# A helical minibinder against a Bacillaceae DUF3658 protein

The target was a DUF3658 domain-containing protein from Bacillaceae, possibly just one domain of it. Its site was largely helical, with hydrophobic side chains and exposed glycines lying among charged residues.

Target sequence: MIYEKQRGDQSPLTQQEREHYEKEWHSLTENKETLRIWRNGTVEGVPEEYFDDLIINRAKKLHGKRKTNEFFKSLRLIGDVLGQIHLDQYISDTFINYRLKKMIENGIFEMEGSLEAMRLYSVRLKQ

Starting binder, 84 residues: SEDEEDEEEFEAALPALAAAMERVSRRHPSVKGFLEHLLRRASGYFQTFKLLVSAGASEEEKEEFKRRTASALIHLQDFVEAYD

The two are predicted to dock like this:
């Protein structure tokens, strides 16, 4: 952690520079809102879970269209989600994949296949 | 040459992939922008590869952009196939 590094004053940085970087690091590690979005003409920080409800809602629509609770490819869900996000937000497929994997870990989705790449797994909402 | 064969392989893949993208975009208009973004990325890498070949760049540089082109095309193909 940053506090243990404070005890090692062997950096070539000045004390003022070191204190500045330690403050910024501490702020960054405490701030769990790492996602930047475009809203009302400004860049806004939001929790990384900001799009999770959209992901769930798109999954519900896919299940409804198919009239089953069968597994569907993760890429289909990721693409559908990105299709609902305005391109000017610059939200990547890898970010949506990251959130999907977290929701699998948290028991919101079930998966089959391998999480090593987007193309290798399918998901469904856990009942 | 190997470089010419690689260029021909990439050029041969693009028309079928573009046609598949058009079919998916008609059925799913909301993903059209995202698929076009992926195609633009792949095309950009391929154009860079062609420039490196014509400039006589190192084998390392050419291989990097050949890899990026192939990876980008495979990624786009994976998304297109998810809509079949």
């Amino acid at each position: 952690m940053i506090y243990e590094k404070q005890r090692g004053d062997q950096s070539p940085l000045t004390q003022q520079e070191r204190e500045h970087y330690e403050k910024e690091w501490h702020s960054l590690t405490e701030n769990k809102e790492t996602l930047r979005i475009w809203r009302n003409g400004t860049v806004e920080g939001v929790p990384e879970e900001y799009f999770d409800d959209l992901i769930i809602n798109r999954a519900k629509k896919l299940h409804g269209k198919r009239k089953t609770n069968e597994f569907f490819k993760s890429l289909r869900l990721i693409g559908d989600v990105l299709g609902q996000i305005h391109l000017d937000q610059y939200i990547s497929d890898t970010f949506i994949n990251y959130r999907l994997k977290k929701m699998i870990e948290n028991g919101i989705f079930e998966m089959e296949g391998s999480l090593e790449a987007m193309r290798l797994y399918s998901v469904r909402l856990k009942q | 040459s190997e470089d010419e064969e690689d260029e021909e392989e990439f050029e041969a893949a693009l028309p079928a992939l573009a046609a598949a993208m058009e079919r998916v975009s008609r059925r799913h208009p909301s993903v059209k922008g995202f698929l076009e973004h992926l195609l633009r990325r792949a095309s950009g890498y391929f154009q860079t590869f062609k420039l490196l070949v014509s400039a006589g760049a190192s084998e390392e540089e050419k291989e990097e952009f050949k890899r990026r082109t192939a990876s980008a095309l495979i990624h786009l193909q994976d998304f297109v196939e998810a809509y079949d």

At the outset, binder helix 3 lay against target L75, R76, I78, G79, D80, D93, M118 and R119, while helix 2 met target L82, G83 and D93. All structures and binding effects described here were predicted by computation, and none was measured. Each round mutated the parent, meaning the best binder so far, and was judged against it.

## The end of helix 3

Round 1 made Y83->L. The tyrosine had rested on target R76, G79 and D80, hydrogen bonding to the backbones of R76 and D80 and to the D80 side chain. The mutation was predicted to impair binding severely. No reliable pose emerged, plausibly because leucine has neither the hydroxyl for those bonds nor a flat ring to lay over a glycine.

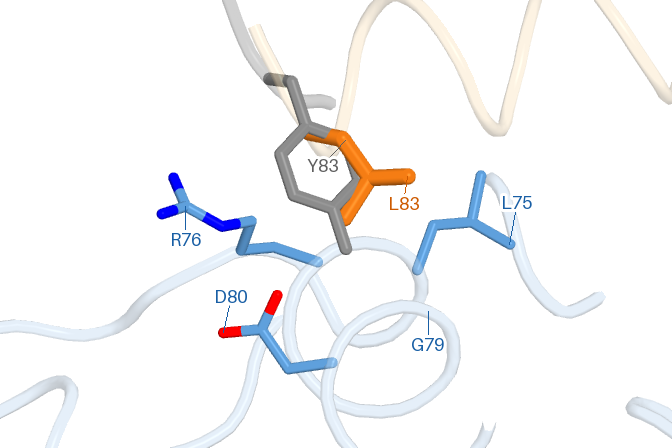
Y83->L overlaid on the parent's pose near target L75, R76, G79 and D80, with the old side chain gray, the new one orange and target residues blue. These views use one predicted model apiece and draw its polar contacts as dashes; the text follows the consensus of the predictions, so the two can differ.

Round 2 tried A82->W, at an alanine tucked against target L75 and R76. It underperformed badly in silico, and the binder could not be placed with confidence. The helices probably approached too closely here to admit an indole.

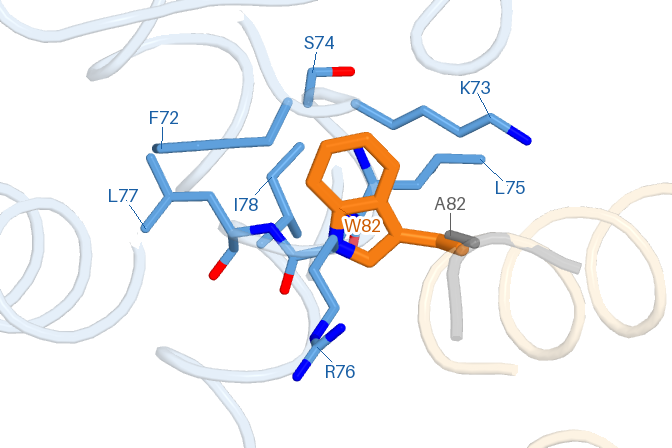
A82->W overlaid on the parent's pose, with target residues F72 through I78.

## Polar edges of the site

In round 3, H37->R changed a helix 2 histidine that had no lasting contact with the target. It was predicted to improve binding and was carried forward. The arginine hydrogen bonded to the backbone of target I91, in a loop. Loops often leave carbonyls free, and the longer donor likely reached one that histidine could not.

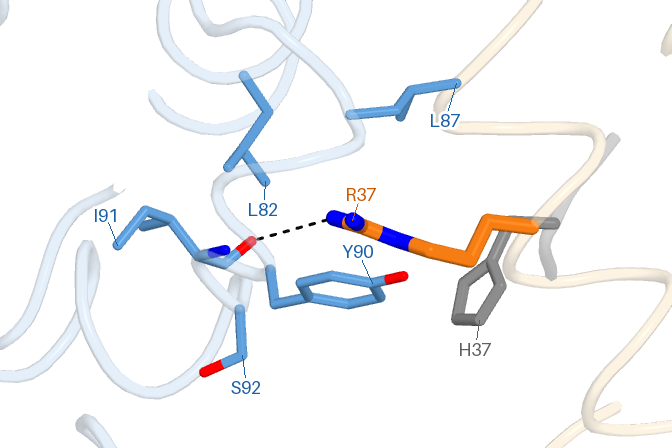
H37->R with target L82, L87, Y90, I91 and S92.

Round 4 made D78->E in helix 3, where the aspartate leaned on target R119. The mutation was predicted to be deleterious. Glutamate kept that contact and formed a salt bridge with R119, so the contacts did not explain the loss, although ordering a more flexible side chain may have carried a cost.

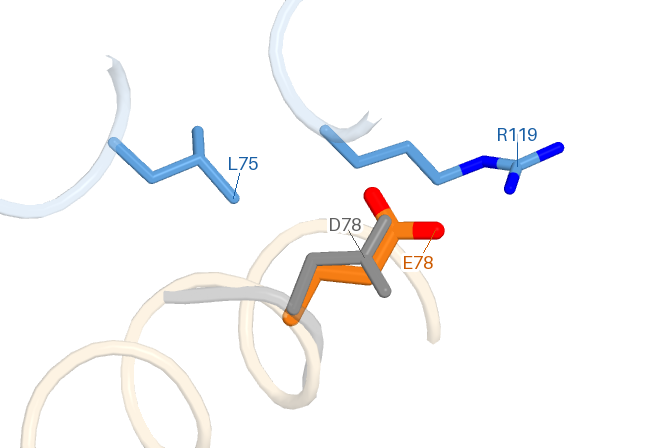
D78->E beside target L75 and R119.

## Helices 1 and 2 beyond the contact face

Round 5 introduced A55->R at a helix 2 position that did not engage the target. The variant outperformed the parent in silico and replaced it. The arginine found no stable partner either, leaving the gain without a direct structural explanation.

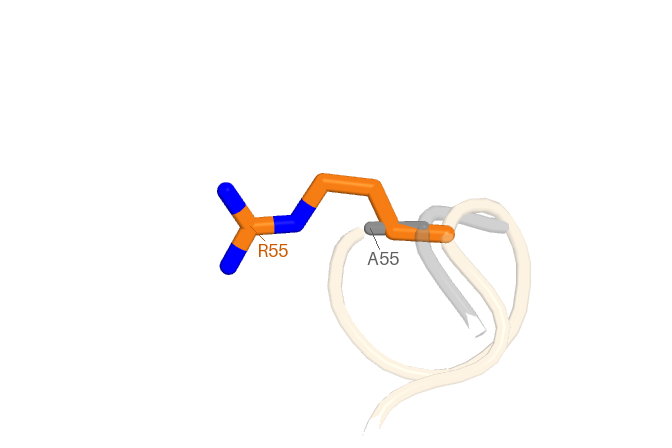
A55->R, with the earlier binder overlaid on the new pose and no target residue close enough to draw.

Round 6 combined E4->L in helix 1 with L52->I in helix 2, neither original residue being in regular contact with the target. The pair was predicted to be strongly deleterious and gave no dependable complex. An effect on the binder's own fold was conceivable, but this round could not separate the mutations.

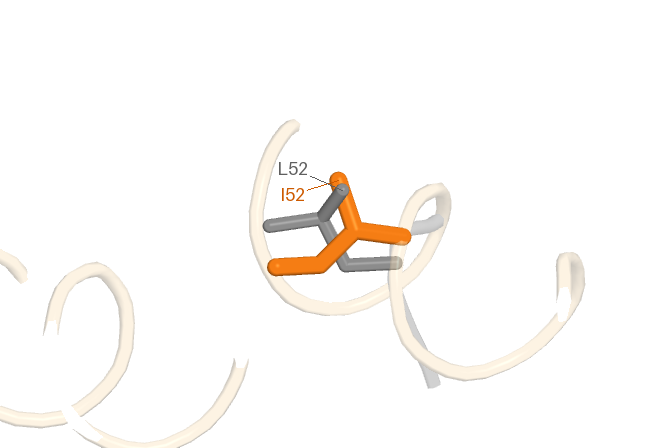
L52->I overlaid on the parent's pose, with no target residue in drawing range.

Round 7 tested T48->L, at another helix 2 residue without a consistent target partner. It was predicted to impair binding. The pose moved, and the leucine settled against target L13, R18, Y21 and E22. Binder R40 gained bonds to target S11 and E17, and binder R41 met target Y21, while binder Y83 came off target G79. The extra patch may have drawn the binder away from its better seating at the main site.

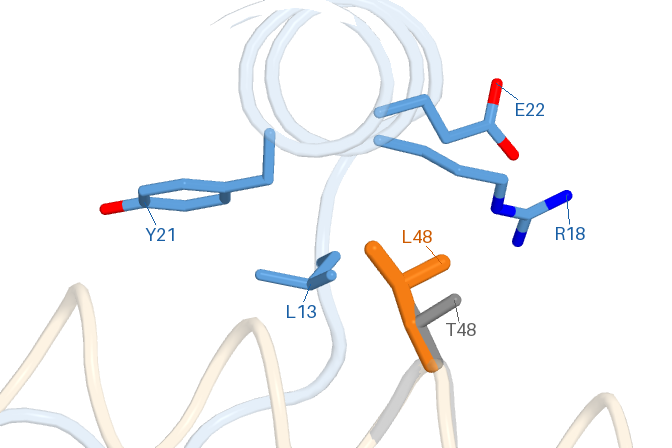
T48->L with target L13, R18, Y21 and E22, the earlier binder overlaid on the new pose.

## The central patch and its supporting helices

Round 8 made F79->H in helix 3, where the phenylalanine sat among target L75, I78, G79 and D93. The variant underperformed in silico. Histidine retained target L75 and I78 and hydrogen bonded to D93, but lost G79. As the pose adjusted, binder F34 left target D93, binder H75 left target M118, and binder Y83 lost its bond to the target R76 backbone. A smaller, more polar ring apparently filled this hydrophobic patch less well.

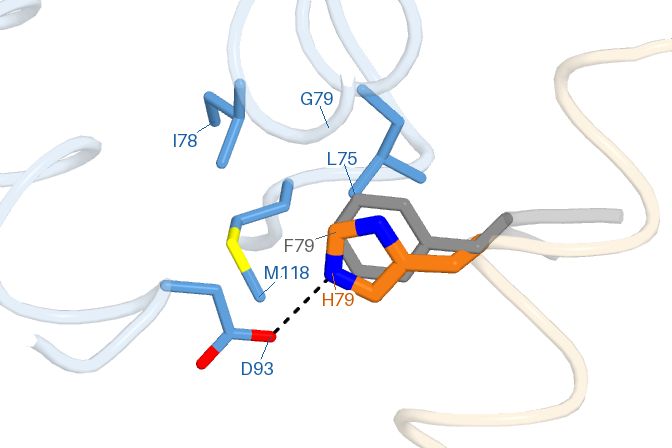
F79->H among target L75, I78, G79, D93 and M118.

In round 9, E63->Q removed a helix 3 charge that had no persistent target contact. The change was predicted to be neutral and was not kept. Glutamine was likewise unengaged, and although binder Y83 lost its packing against target G79, the charge seemed to matter little.

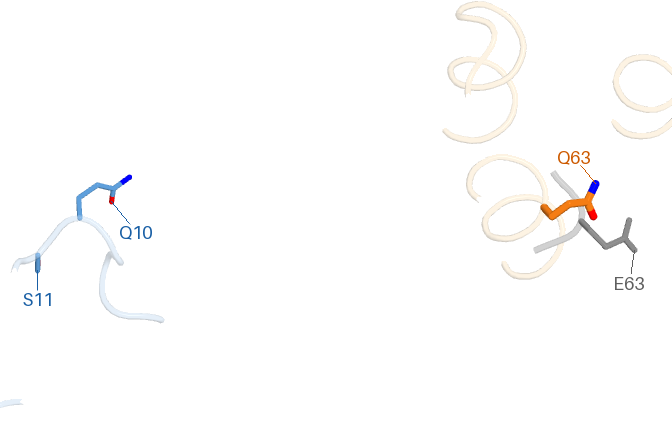
E63->Q with target Q10 and S11.

Round 10 paired S30->N with H75->R. The helix 2 serine had touched target G83, while the helix 3 histidine had hydrogen bonded to target D93 and rested on M118. Together the mutations were predicted to be beneficial, and both entered the parent. In a shifted pose, binder R75 formed a salt bridge with target D93 and lay against T94, binder F79 picked up target M118, and binder N30 only grazed target D80 and G83. The charge pair was an appealing explanation, but neither mutation was tested alone.

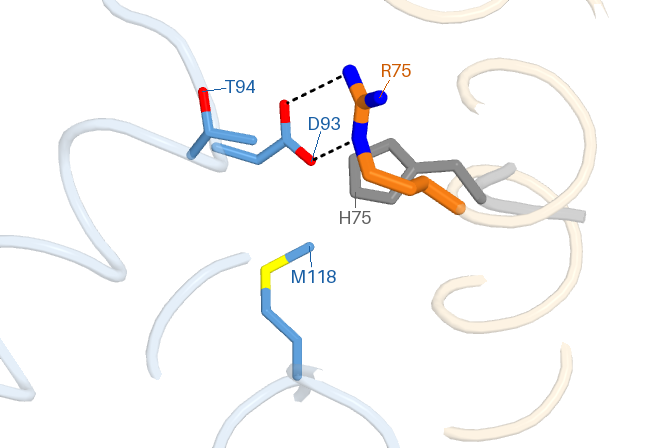
H75->R with target D93, T94 and M118.

Round 11 made F34->V and F79->L. Binder F34 had covered target G79, L82 and D93, and binder F79 had contacted target L75, I78, G79, D93 and M118. The double mutation was predicted to impair binding. The binder shifted, with valine retaining only target L82 and leucine only target L75. Hydrophobicity without the breadth of the rings seemed insufficient, though each position's share of the loss was unknown.

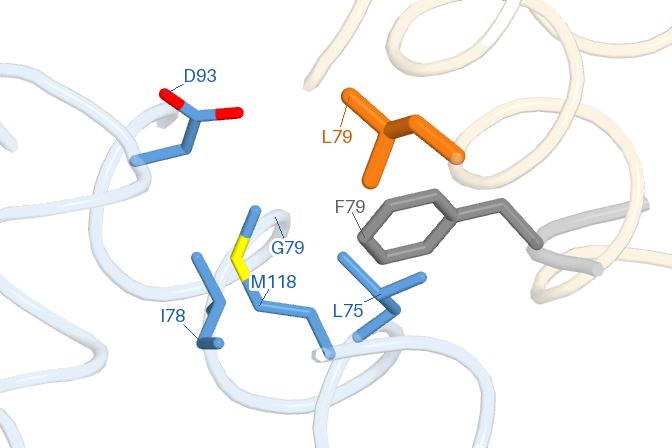
F79->L with target L75, I78, G79, D93 and M118.

Round 12 tried E61->F, at a helix 3 glutamate lying outside the interface. In silico it performed about as well as the parent, which was retained. The new ring found no target surface to hold, which probably explained the lack of benefit. The pose did move, parting binder F34 from target D93 and binder F79 from target M118.

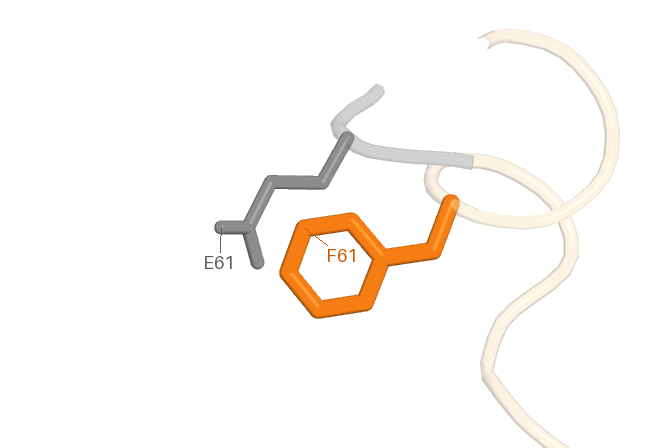
E61->F, with no target residue near enough to show.

Round 13 combined L38->F with R75->M. The helix 2 leucine had only brushed target D93, whereas the arginine had paired with that carboxylate and contacted target T94. This variant was predicted to be highly deleterious, and no convincing pose was found. Methionine can replace neither arginine's salt bridge nor histidine's earlier hydrogen bond, so target D93 may have been left without a polar partner. Crowding by the new phenylalanine was also possible.

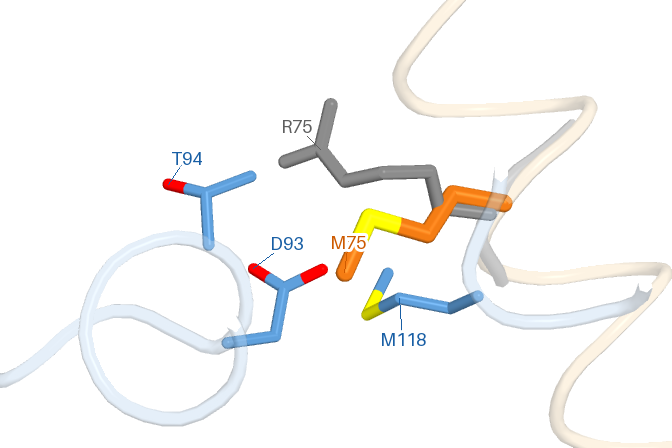
R75->M overlaid on the parent's pose near target D93, T94 and M118.

Round 14 made F79->Y, at the ring that contacted target L75, I78, G79, D93 and M118. The predicted effect was neutral, and phenylalanine stayed. Tyrosine hydrogen bonded to target D93 and kept L75 and G79, but gave up I78 and M118. With the altered pose, binder F34 lost target D93, and binder D78 lost a salt bridge it had by then formed with target R119. The new bond may have offset these losses, and a full-sized aromatic ring seemed to suit the position better than histidine had.

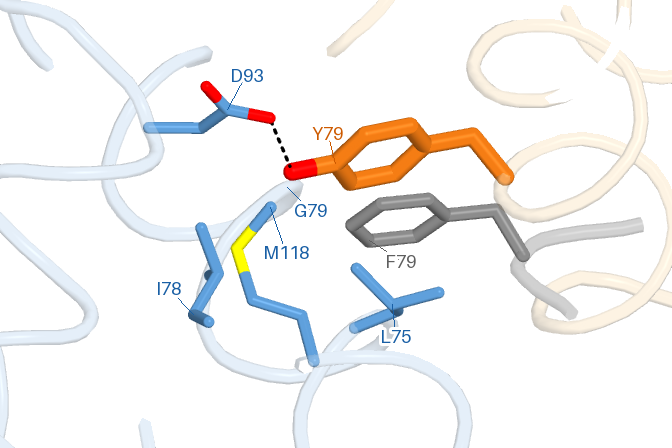
F79->Y among target L75, I78, G79, D93 and M118.

## Along helix 2

Round 15 brought together N30->L and R37->L. The asparagine had made glancing contact with target D80 and G83, and the arginine had hydrogen bonded to the backbones of target L87 and I91. The variant underperformed by a wide margin in silico, with no trustworthy placement on the target. Leucine's side chain cannot donate hydrogen bonds, so losing the arginine was a likely cause, consistent with round 3, though position 30 may have contributed.

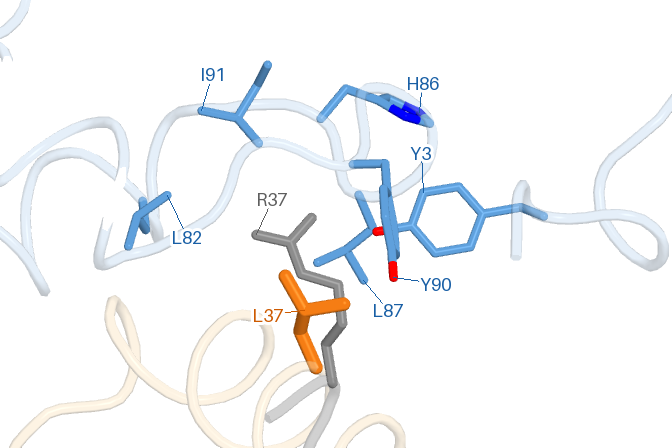
R37->L overlaid on the parent's pose, with target residues including L82, L87, Y90 and I91.

Round 16 tested L52->I alone, at a leucine that still had no settled target contact. It was predicted to be neutral and was not adopted. Isoleucine also stayed out of the interface, although the pose changed and binder F79 lost target M118. This suggested that the loss in round 6 came from E4->L or from the combination, with the caveat that the parent had since changed.

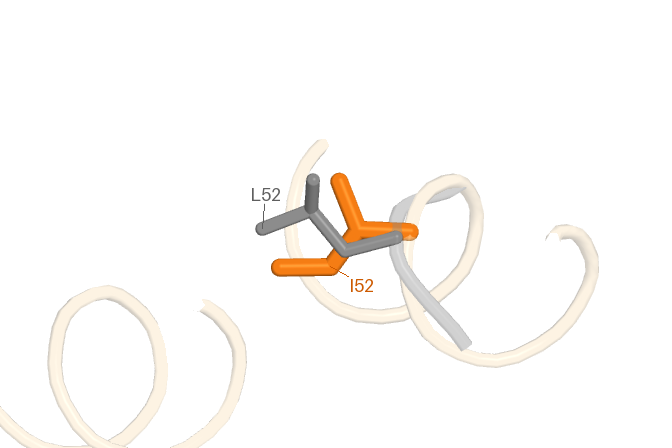
L52->I, with the earlier binder overlaid on the new pose and no target residue close enough to appear.

Round 17 made G44->A, at a glycine with no sustained target contact. Predicted binding was essentially unchanged, and the parent stood. The pose shifted without bringing alanine into the interface, and its greater helix propensity apparently offered little here.

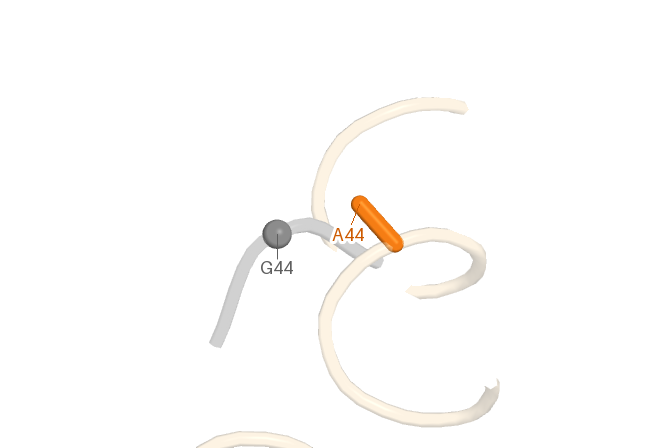
G44->A, with no target residue within drawing distance.

## The interface as a whole

The best design was the one from round 10, carrying S30->N, H37->R, A55->R and H75->R. It far outperformed the starting binder in silico, and its interface was predicted with confidence.

Final sequence: SEDEEDEEEFEAALPALAAAMERVSRRHPNVKGFLERLLRRASGYFQTFKLLVSRGASEEEKEEFKRRTASALIRLQDFVEAYD

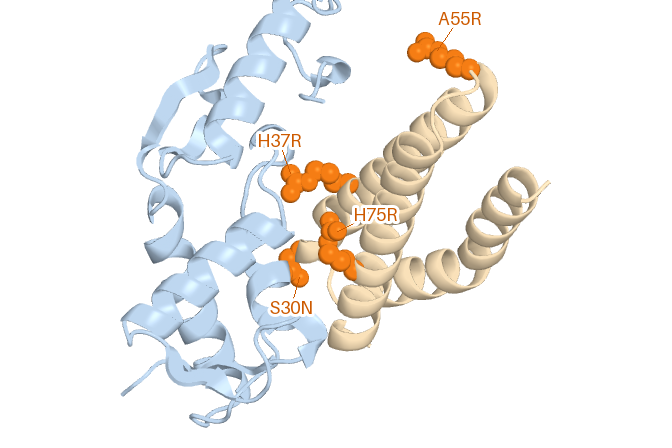
The whole final complex, with the target pale blue, the binder pale orange and side chains that differ from the start as orange spheres.

The predictions favored an aromatic center, with binder F34 over target G79, L82 and D93, and binder F79 against target L75, I78, G79, D93 and M118. Tyrosine was tolerated at 79. At the end of helix 3 they favored a small residue at 82 beside target L75, and tyrosine at 83 to hydrogen bond with target R76 and D80.

Around that center, the preferred binder residues were polar: arginine at 37 for the backbones of target L87 and I91, arginine at 75 for target D93, and aspartate rather than glutamate at 78 for target R119. Binder R75 earned its place only alongside N30, and the predicted benefit of binder R55 remained unexplained.

The changes to avoid, by these predictions, were shrinking the aromatic residues, adding bulk at 82, and building a hydrophobic side contact at 48. Hydrophobic replacements for the arginines at 37 and 75 also looked risky, though each was tested only with another mutation.